# A helical minibinder against a cupin domain protein

## The starting interface

The starting design is an 85-residue minibinder that lays two helices across a surface made mostly of loops. Its target is a cupin domain-containing protein from an Anaerolineales bacterium, and the sequence used may be one domain of that protein.

Target sequence: MSEKKVLDNIMNREGGIPRALNVGIEGRVYHGDHSTAMVAYFEPNAGGKLHQHPQEQWGFVIEGSGWRVHEDHEIPCQKGDFWVTPGGILHTVRAGAEGLVLLDIFAPAREDYRQSGAGWGDAKMQD

Starting binder sequence: GFPGFEDMTPEEQIEFLREQNREDYDRFERLIRRQERARRRGDGAGRRRQLRKARRLDRRLIRTMRLYNEARAELRAELAAEANQ

The predicted pose of the binder on its target:
Amino acid sequence: MSEKKVLDNIMNREGGIPRALNVGIEGRVYHGDHSTAMVAYFEPNAGGKLHQHPQEQWGFVIEGSGWRVHEDHEIPCQKGDFWVTPGGILHTVRAGAEGLVLLDIFAPAREDYRQSGAGWGDAKMQD
Amino acid sequence: GFPGFEDMTPEEQIEFLREQNREDYDRFERLIRRQERARRRGDGAGRRRQLRKARRLDRRLIRTMRLYNEARAELRAELAAEANQ
């Protein structure tokens, strides 16, 4: 009989595998067998870089608000919103004036995220 | 490095690095959009050219981010020390 544990609290900035994503954006990464979860903590107005990767990506706004940024348009988002971005689509997120806490889930897993590091990983994958 | 950076206070460093990051990311986004357009039209050489530029800029962005996080840590240490006086 396996024990069930809470993996972590999404507001805990000390869990998971740390990943520095950009000025003003910290990430904490957790792996399942077939997927990767990352909690991203954005300072007010911080934005990620436009990137793409083969994994599809679910996004969930846990706190705050911002914009989903795509190649040629932006879509506002706020606490409670969630979406899926197909693999291969240029995308990022920019926080609004109150900041943003975003849960990202990638499927299949982001193998490049299994160790601590910096950046979003996409530039190296495009090589 | 940036000239005069080590003479700045942590607050000054933080603001300087935010501005550097904003400028470099605007450039980076333009390069990423160019490489995507080249990919869609089948221009492999053009795509590779834009990616090389983006990769160099990405290394600079990562360095800026690390300096920012160091300045943030320094500011927190100073504030903690002042609170204990």
């Amino acid at each position: 009989m396996s024990e069930k544990k809470v993996l972590d609290n999404i507001m805990n900035r000390e869990g998971g595998i740390p990943r520095a994503l950009n000025v003003g954006i910290e990430g904490r990464v957790y792996h399942g067998d077939h997927s990767t979860a990352m909690v991203a903590y954005f300072e007010p107005n911080a934005g990620g870089k436009l990137h793409q990767h083969p994994q599809e990506q679910w996004g969930f706004v846990i706190e705050g608000s911002g914009w989903r940024v795509h190649e040629d348009h932006e879509i506002p988002c706020q606490k409670g919103d969630f979406w899926v971005t197909p693999g291969g689509i240029l995308h990022t997120v920019r926080a609004g004036a109150e900041g943003l806490v975003l849960l990202d889930i990638f499927a299949p897993a982001r193998e490049d995220y299994r160790q601590s590091g910096a950046g979003w990983g996409d530039a190296k994958m495009q090589d | 490095g940036f000239p005069g950076f080590e003479d700045m206070t942590p607050e000054e460093q933080i603001e300087f690095l935010r501005e550097q990051n904003r400028e470099d990311y605007d450039r980076f986004e333009r390069l990423i959009r160019r490489q995507e357009r080249a990919r869609r039209r089948g221009d492999g050489a053009g795509r590779r050219r834009q990616l090389r530029k983006a990769r160099r800029l990405d290394r600079r962005l990562i360095r800026t981010m690390r300096l920012y996080n160091e300045a943030r840590a320094e500011l927190r240490a100073e504030l903690a020390a002042e609170a204990n006086q």

All structures and binding effects here are computed, so they are plausible guesses rather than measurements.

On binder helix 1, N21 rests against target V23, while Y25 hydrogen bonds to target N22 and joins F28 in covering target K49. Binder I32 lies against target L50 and L90. Binder R33 and R40 engage the backbone and side chain of target E71, respectively, and binder E36 places a like charge beside that glutamate.

On helix 2, R55 forms a salt bridge with target D127, D58 pairs with target K49, and M65 contacts target A20 through V23 and A118. Binder R18, Y68 and R72 converge on target E43.

Each variant is made from the best design so far, called the parent, and is compared with it.

## The faces of the two helices

With F28→Y on helix 1, predicted binding is essentially unchanged. Both rings lie against target K49, and tyrosine also reaches target M125, while binder I32 loses touch with target L50. The gain and loss may offset each other, and the parent keeps F28.

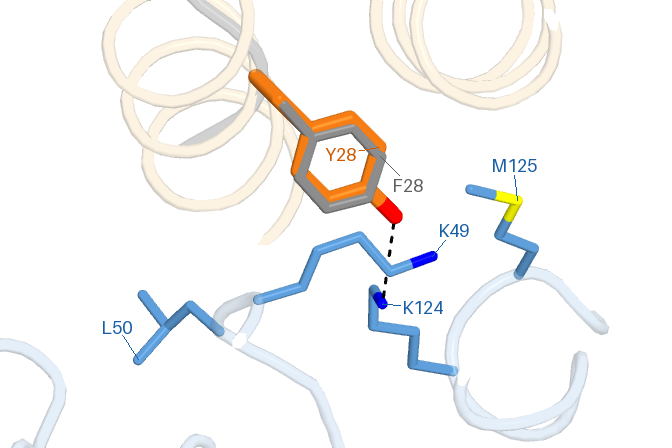
Binder F28→Y beside target K49, L50 and M125, with the old side chain in gray, the new one in orange and target residues in blue. The close-ups each come from a single predicted structure, whose polar contacts are dashed; the text goes by what most predictions agree on, which may be fewer bonds.

The variant combining Y25→F on helix 1 with L51→M and R66→K on helix 2 underperforms badly in silico. It lacks the hydroxyl of Y25, a residue that hydrogen bonds to target N22 in the parent, where L51 and R66 only graze target Q126 and A118. No reliable bound arrangement emerges, and the loss cannot be assigned to one mutation. All three are discarded.

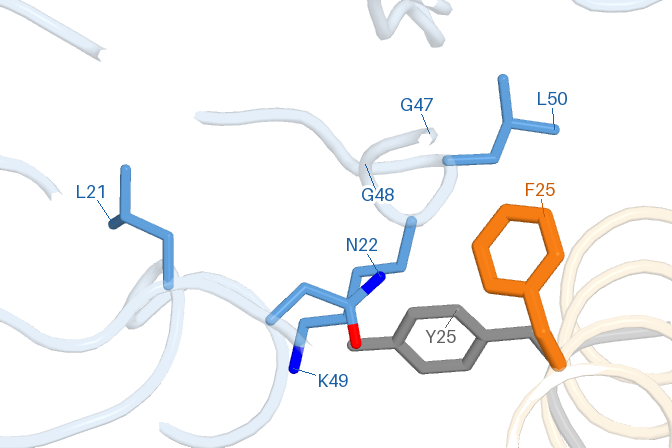
Binder Y25→F, overlaid on the parent's pose, near target N22, G48 and K49.

Computed binding drops steeply with R18→Y and I32→L on helix 1 plus T64→N on helix 2. Tyrosine cannot replace the salt bridge from R18 to target E43, and leucine changes the branching against target L50 and L90. The original T64 has only marginal contact with target V23. The variant's placement is uncertain, the cause is unresolved, and the parent stays.

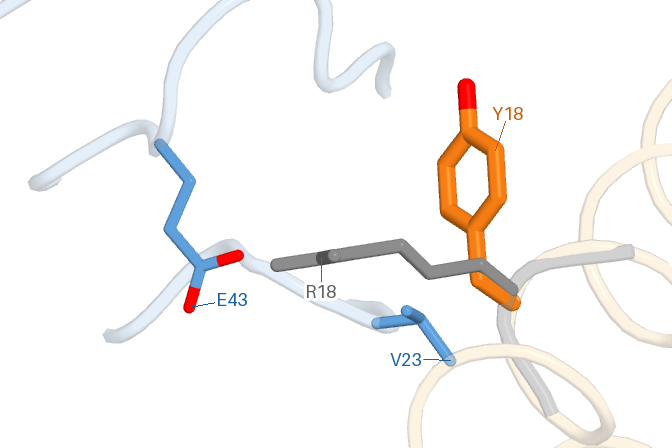
Binder R18→Y, overlaid on the parent's pose, with target V23 and E43.

I62→M on helix 2 is level with the parent by the score. Isoleucine only brushes target A118, whereas the longer methionine settles against A118 and G119. Binder M65 meanwhile loses its contact with target A118, so the packing may simply be redistributed. The mutation is not kept.

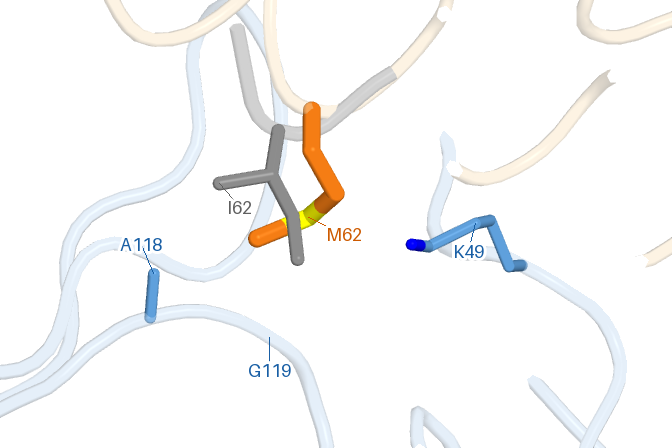
Binder I62→M with target K49, A118 and G119.

R66→L, also on helix 2, leaves computed binding about where it was. Arginine skims target A118, and leucine has no consistent partner. The positive charge here appears dispensable, but the parent retains it.

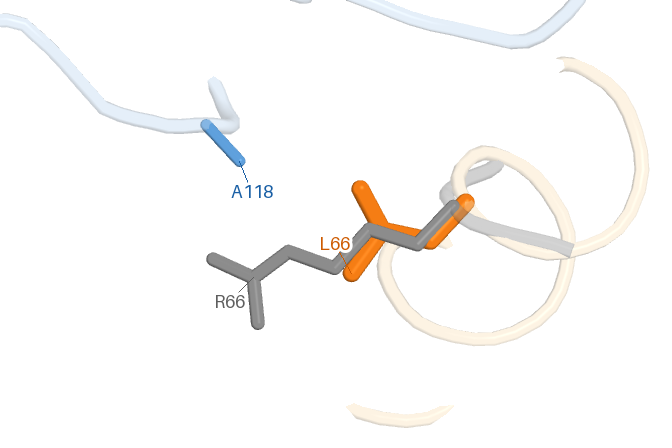
Binder R66→L next to target A118.

## Around the target's acidic residues

Predicted binding is reduced by R47→T on helix 2, and the mutation is rejected. The arginine makes only glancing contact with target Q126, yet the threonine variant has no well-defined placement. Direct contacts do not explain this, although a longer-range attraction to target D127 may be lost.

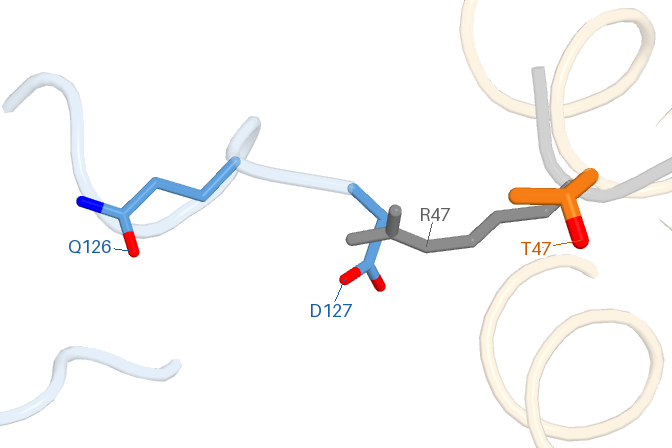
Binder R47→T near target Q126 and D127.

R55→H on the same helix is far inferior by the score. Histidine is shorter than arginine and mostly neutral, so it probably cannot sustain the salt bridge to target D127. The binder can no longer be positioned with confidence, and R55 stays.

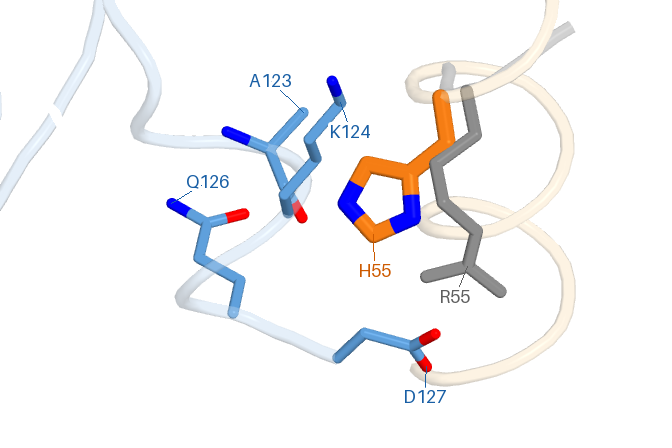
Binder R55→H, superimposed on the parent's pose, with target K124, Q126 and D127.

With Y68→R on helix 2, computed binding goes down sharply. Tyrosine covers target V23 and hydrogen bonds to target E43. Arginine could in principle pair with that glutamate, but no dependable complex is predicted, suggesting that a flexible cation is a poor substitute for the ring. The parent keeps Y68.

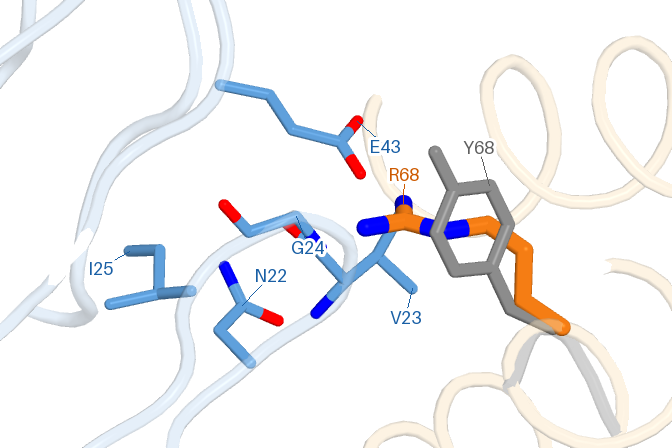
Binder Y68→R, superimposed on the parent's pose, with target V23, G24 and E43.

Together, R18→I, I32→L and Q35→E on helix 1 greatly reduce predicted binding. They remove a salt bridge to target E43, reshape the side chain facing target L50 and L90, and add an acid where glutamine lightly touches target Q52. The variant has no clear binding geometry and is dropped. I32→L is now shared by two strongly inferior variants, which makes it suspect, although it is not tested alone.

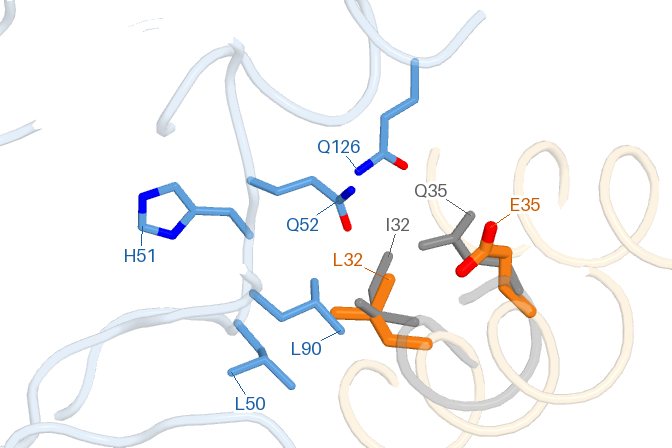
Binder I32→L and Q35→E, overlaid on the parent's pose, near target L50, Q52 and L90.

The variant combining E36→A on helix 1 with N69→Y and R72→K on helix 2 outperforms the parent in silico. Alanine removes a likely repulsion with target E71. Where N69 hardly reaches target A20, tyrosine lies against A20 and E26 and hydrogen bonds to the target backbone at N22, G24 and I25. Lysine preserves the salt bridge to target E43.

Elsewhere, binder R39 gains a salt bridge to target D127 and binder E29 comes near the like charge of target E74, while binder M65 and Y68 lose some packing. No mutation can be credited individually, and all three pass into the new parent.

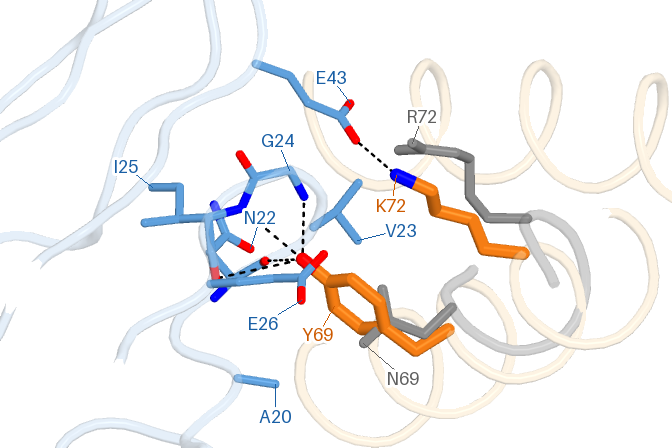
Binder N69→Y and R72→K with target A20, N22, G24, I25, E26 and E43.

## Helix 1 and the target loops around K49 and E71

Y25→L improves predicted binding by a large margin and is carried forward. In this parent, tyrosine touches target G48 and K49 but no longer hydrogen bonds to target N22. Leucine keeps that packing and adds target G47. Glycines leave the loop backbone exposed, and a compact aliphatic side chain may fit it more closely than an aromatic ring does.

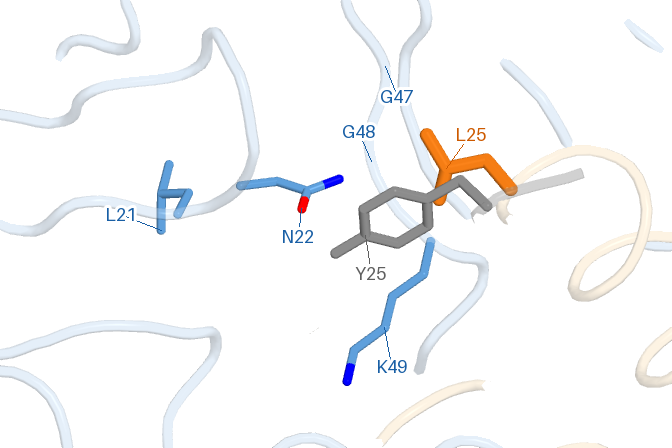
Binder Y25→L against target G47, G48 and K49.

E29→R underperforms in silico and is set aside. Glutamate touches target L50 and sits near the like-charged E74. Arginine keeps the former contact, forms a salt bridge with target E74, reaches target V69 and hydrogen bonds to the target backbone at H70, E71 and H73. However, binder R33 loses its bond to the backbone of target H70, and binder A36 loses contact with target E71. Competition between neighboring arginines may outweigh the added contacts.

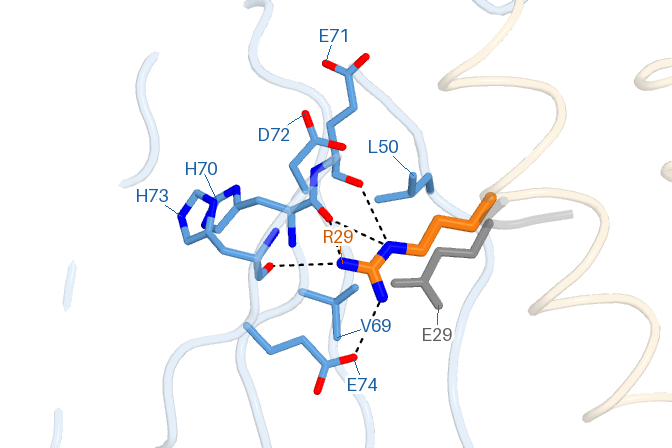
Binder E29→R with target L50, V69, H70, E71, H73 and E74.

Computed binding holds steady with R39→V. Valine gives up the packing and salt bridge that arginine makes with target D127 and finds no lasting replacement. That ion pair therefore seems to contribute little, though R39 remains in the parent.

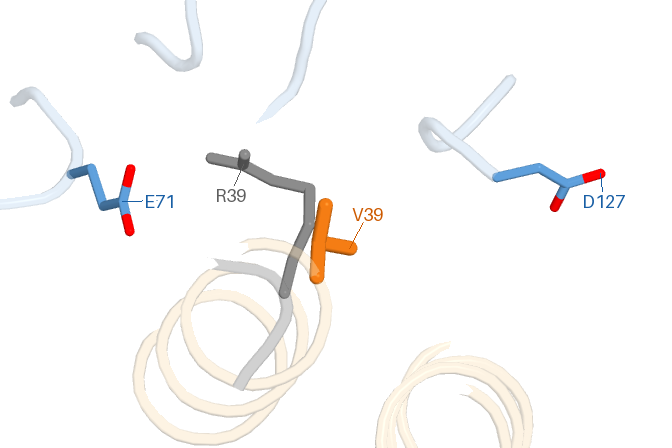
Binder R39→V near target E71 and D127.

E29→N is superior by the score and becomes the parent. Asparagine still touches target L50, removes the negative charge near target E74, and hydrogen bonds to the backbone of target G48 and L50. Binder R33 gains contact with target L50 and a salt bridge to E74, although binder D58 loses packing against target K49. Unlike arginine, the small neutral amide appears to relieve repulsion while leaving room for binder R33.

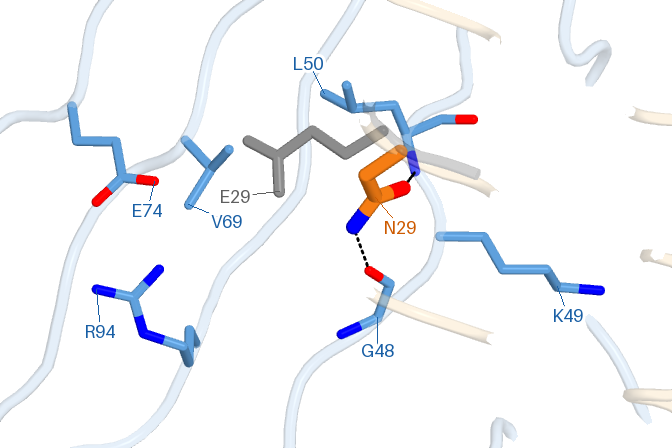
Binder E29→N with target G48, K49, L50 and E74.

## The target patch around V23 and E43

Reverting helix 2 with Y69→N leaves predicted binding about the same, and Y69 is retained. The ring's packing and backbone hydrogen bonds disappear, as do some polar contacts elsewhere with target E74 and D127. In possible compensation, binder N21 bonds to target N22, and binder M65 and Y68 regain packing against target V23 and E43. Tyrosine is thus dispensable in this parent. The earlier three-mutation gain may owe more to E36→A or R72→K, but neither is isolated.

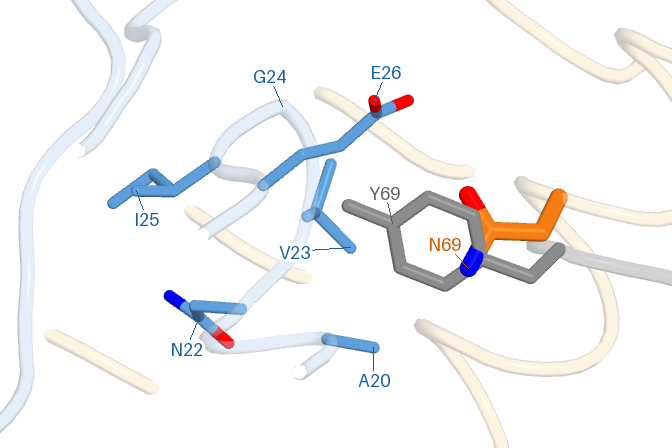
Binder Y69→N with target A20, N22, G24, I25 and E26.

R18→V on helix 1 performs like the parent in silico and is not adopted. Valine merely grazes target V23, and target E43 loses its salt bridges with binder R18 and K72 and its hydrogen bond with binder Y68. These polar contacts appear to matter little here. Losing R18 is therefore a weaker explanation for the earlier results with I32→L, although those variants have a different parent.

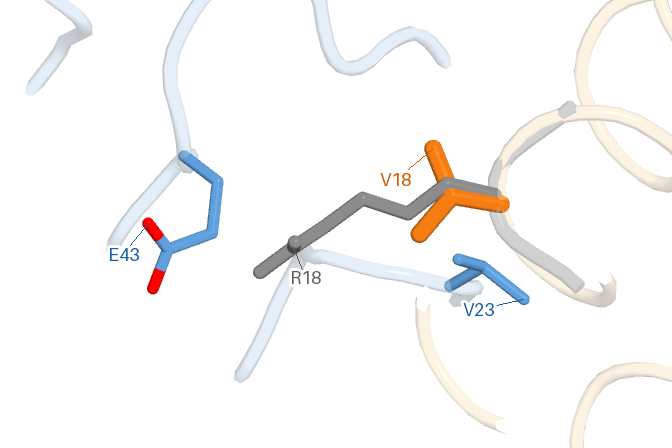
Binder R18→V near target V23 and E43.

Computed binding goes down with Y68→L on helix 2, so tyrosine stays. Leucine still contacts target V23 but cannot hydrogen bond to target E43. Binder Y69 also loses contacts with target A20 and N22, and binder Q35 with target D127, while binder N21 gains a bond to target N22. Because R18→V loses the same bond to target E43 without penalty, the ring's shape and its support of nearby contacts may matter more than its hydroxyl.

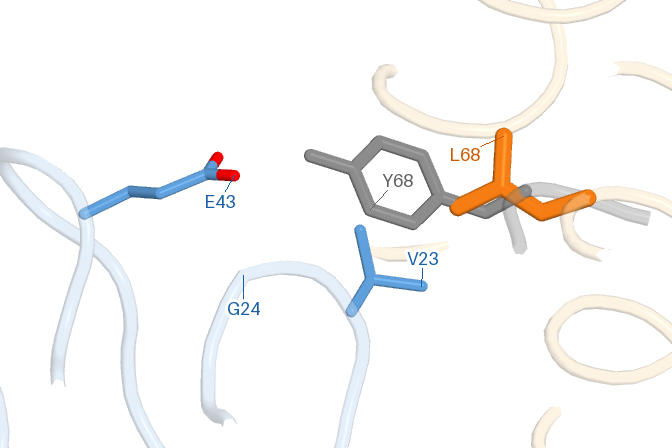
Binder Y68→L with target V23, G24 and E43.

## The interface as a whole

The best design carries Y25→L, E29→N, E36→A, N69→Y and R72→K. Its predicted binding is greatly improved over the start, and its interface is modelled with confidence.

Final binder sequence: GFPGFEDMTPEEQIEFLREQNREDLDRFNRLIRRQARARRRGDGAGRRRQLRKARRLDRRLIRTMRLYYEAKAELRAELAAEANQ

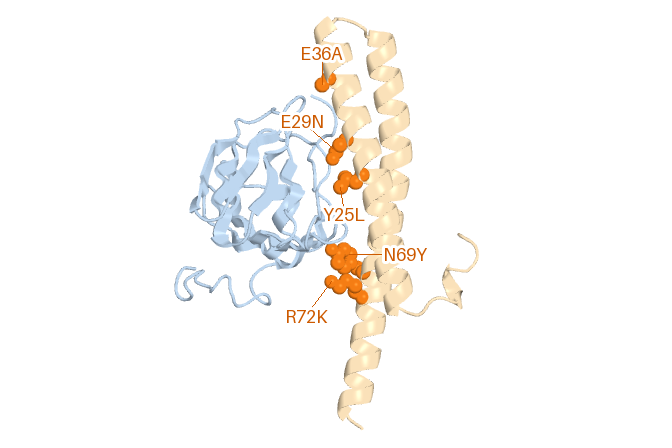
The final complex, with the target in pale blue, the binder in pale orange and side chains that differ from the start as orange spheres.

The predictions most clearly favor a close fit to the target loop from G47 to L50, with a compact leucine at binder position 25 and a small, neutral, backbone-bonding asparagine at position 29. Beside them, binder F28 and I32 supply nonpolar packing against target K49, L50, L90 and M125, and position 28 also tolerates tyrosine. At binder position 68, facing target V23, tyrosine is preferred to both leucine and arginine.

Near target E71, E74 and D127, the favored binder has no acid at position 29 or 36 and keeps arginine at 47 and 55. The evidence for position 36 comes only from a combined variant, and the salt bridges of binder R33, R40 and D58 are untested. Binder positions 18, 39, 62, 66 and 69 each accept a substitution with little computed effect.

The predictions argue against shortening binder R47 or R55 to a neutral residue, removing the ring at 68, placing an arginine at 29 beside R33 and, more tentatively, exchanging I32 for leucine. Added contacts alone are a poor guide on this surface, where the favored side chains fit the target's loops without displacing their own neighbors.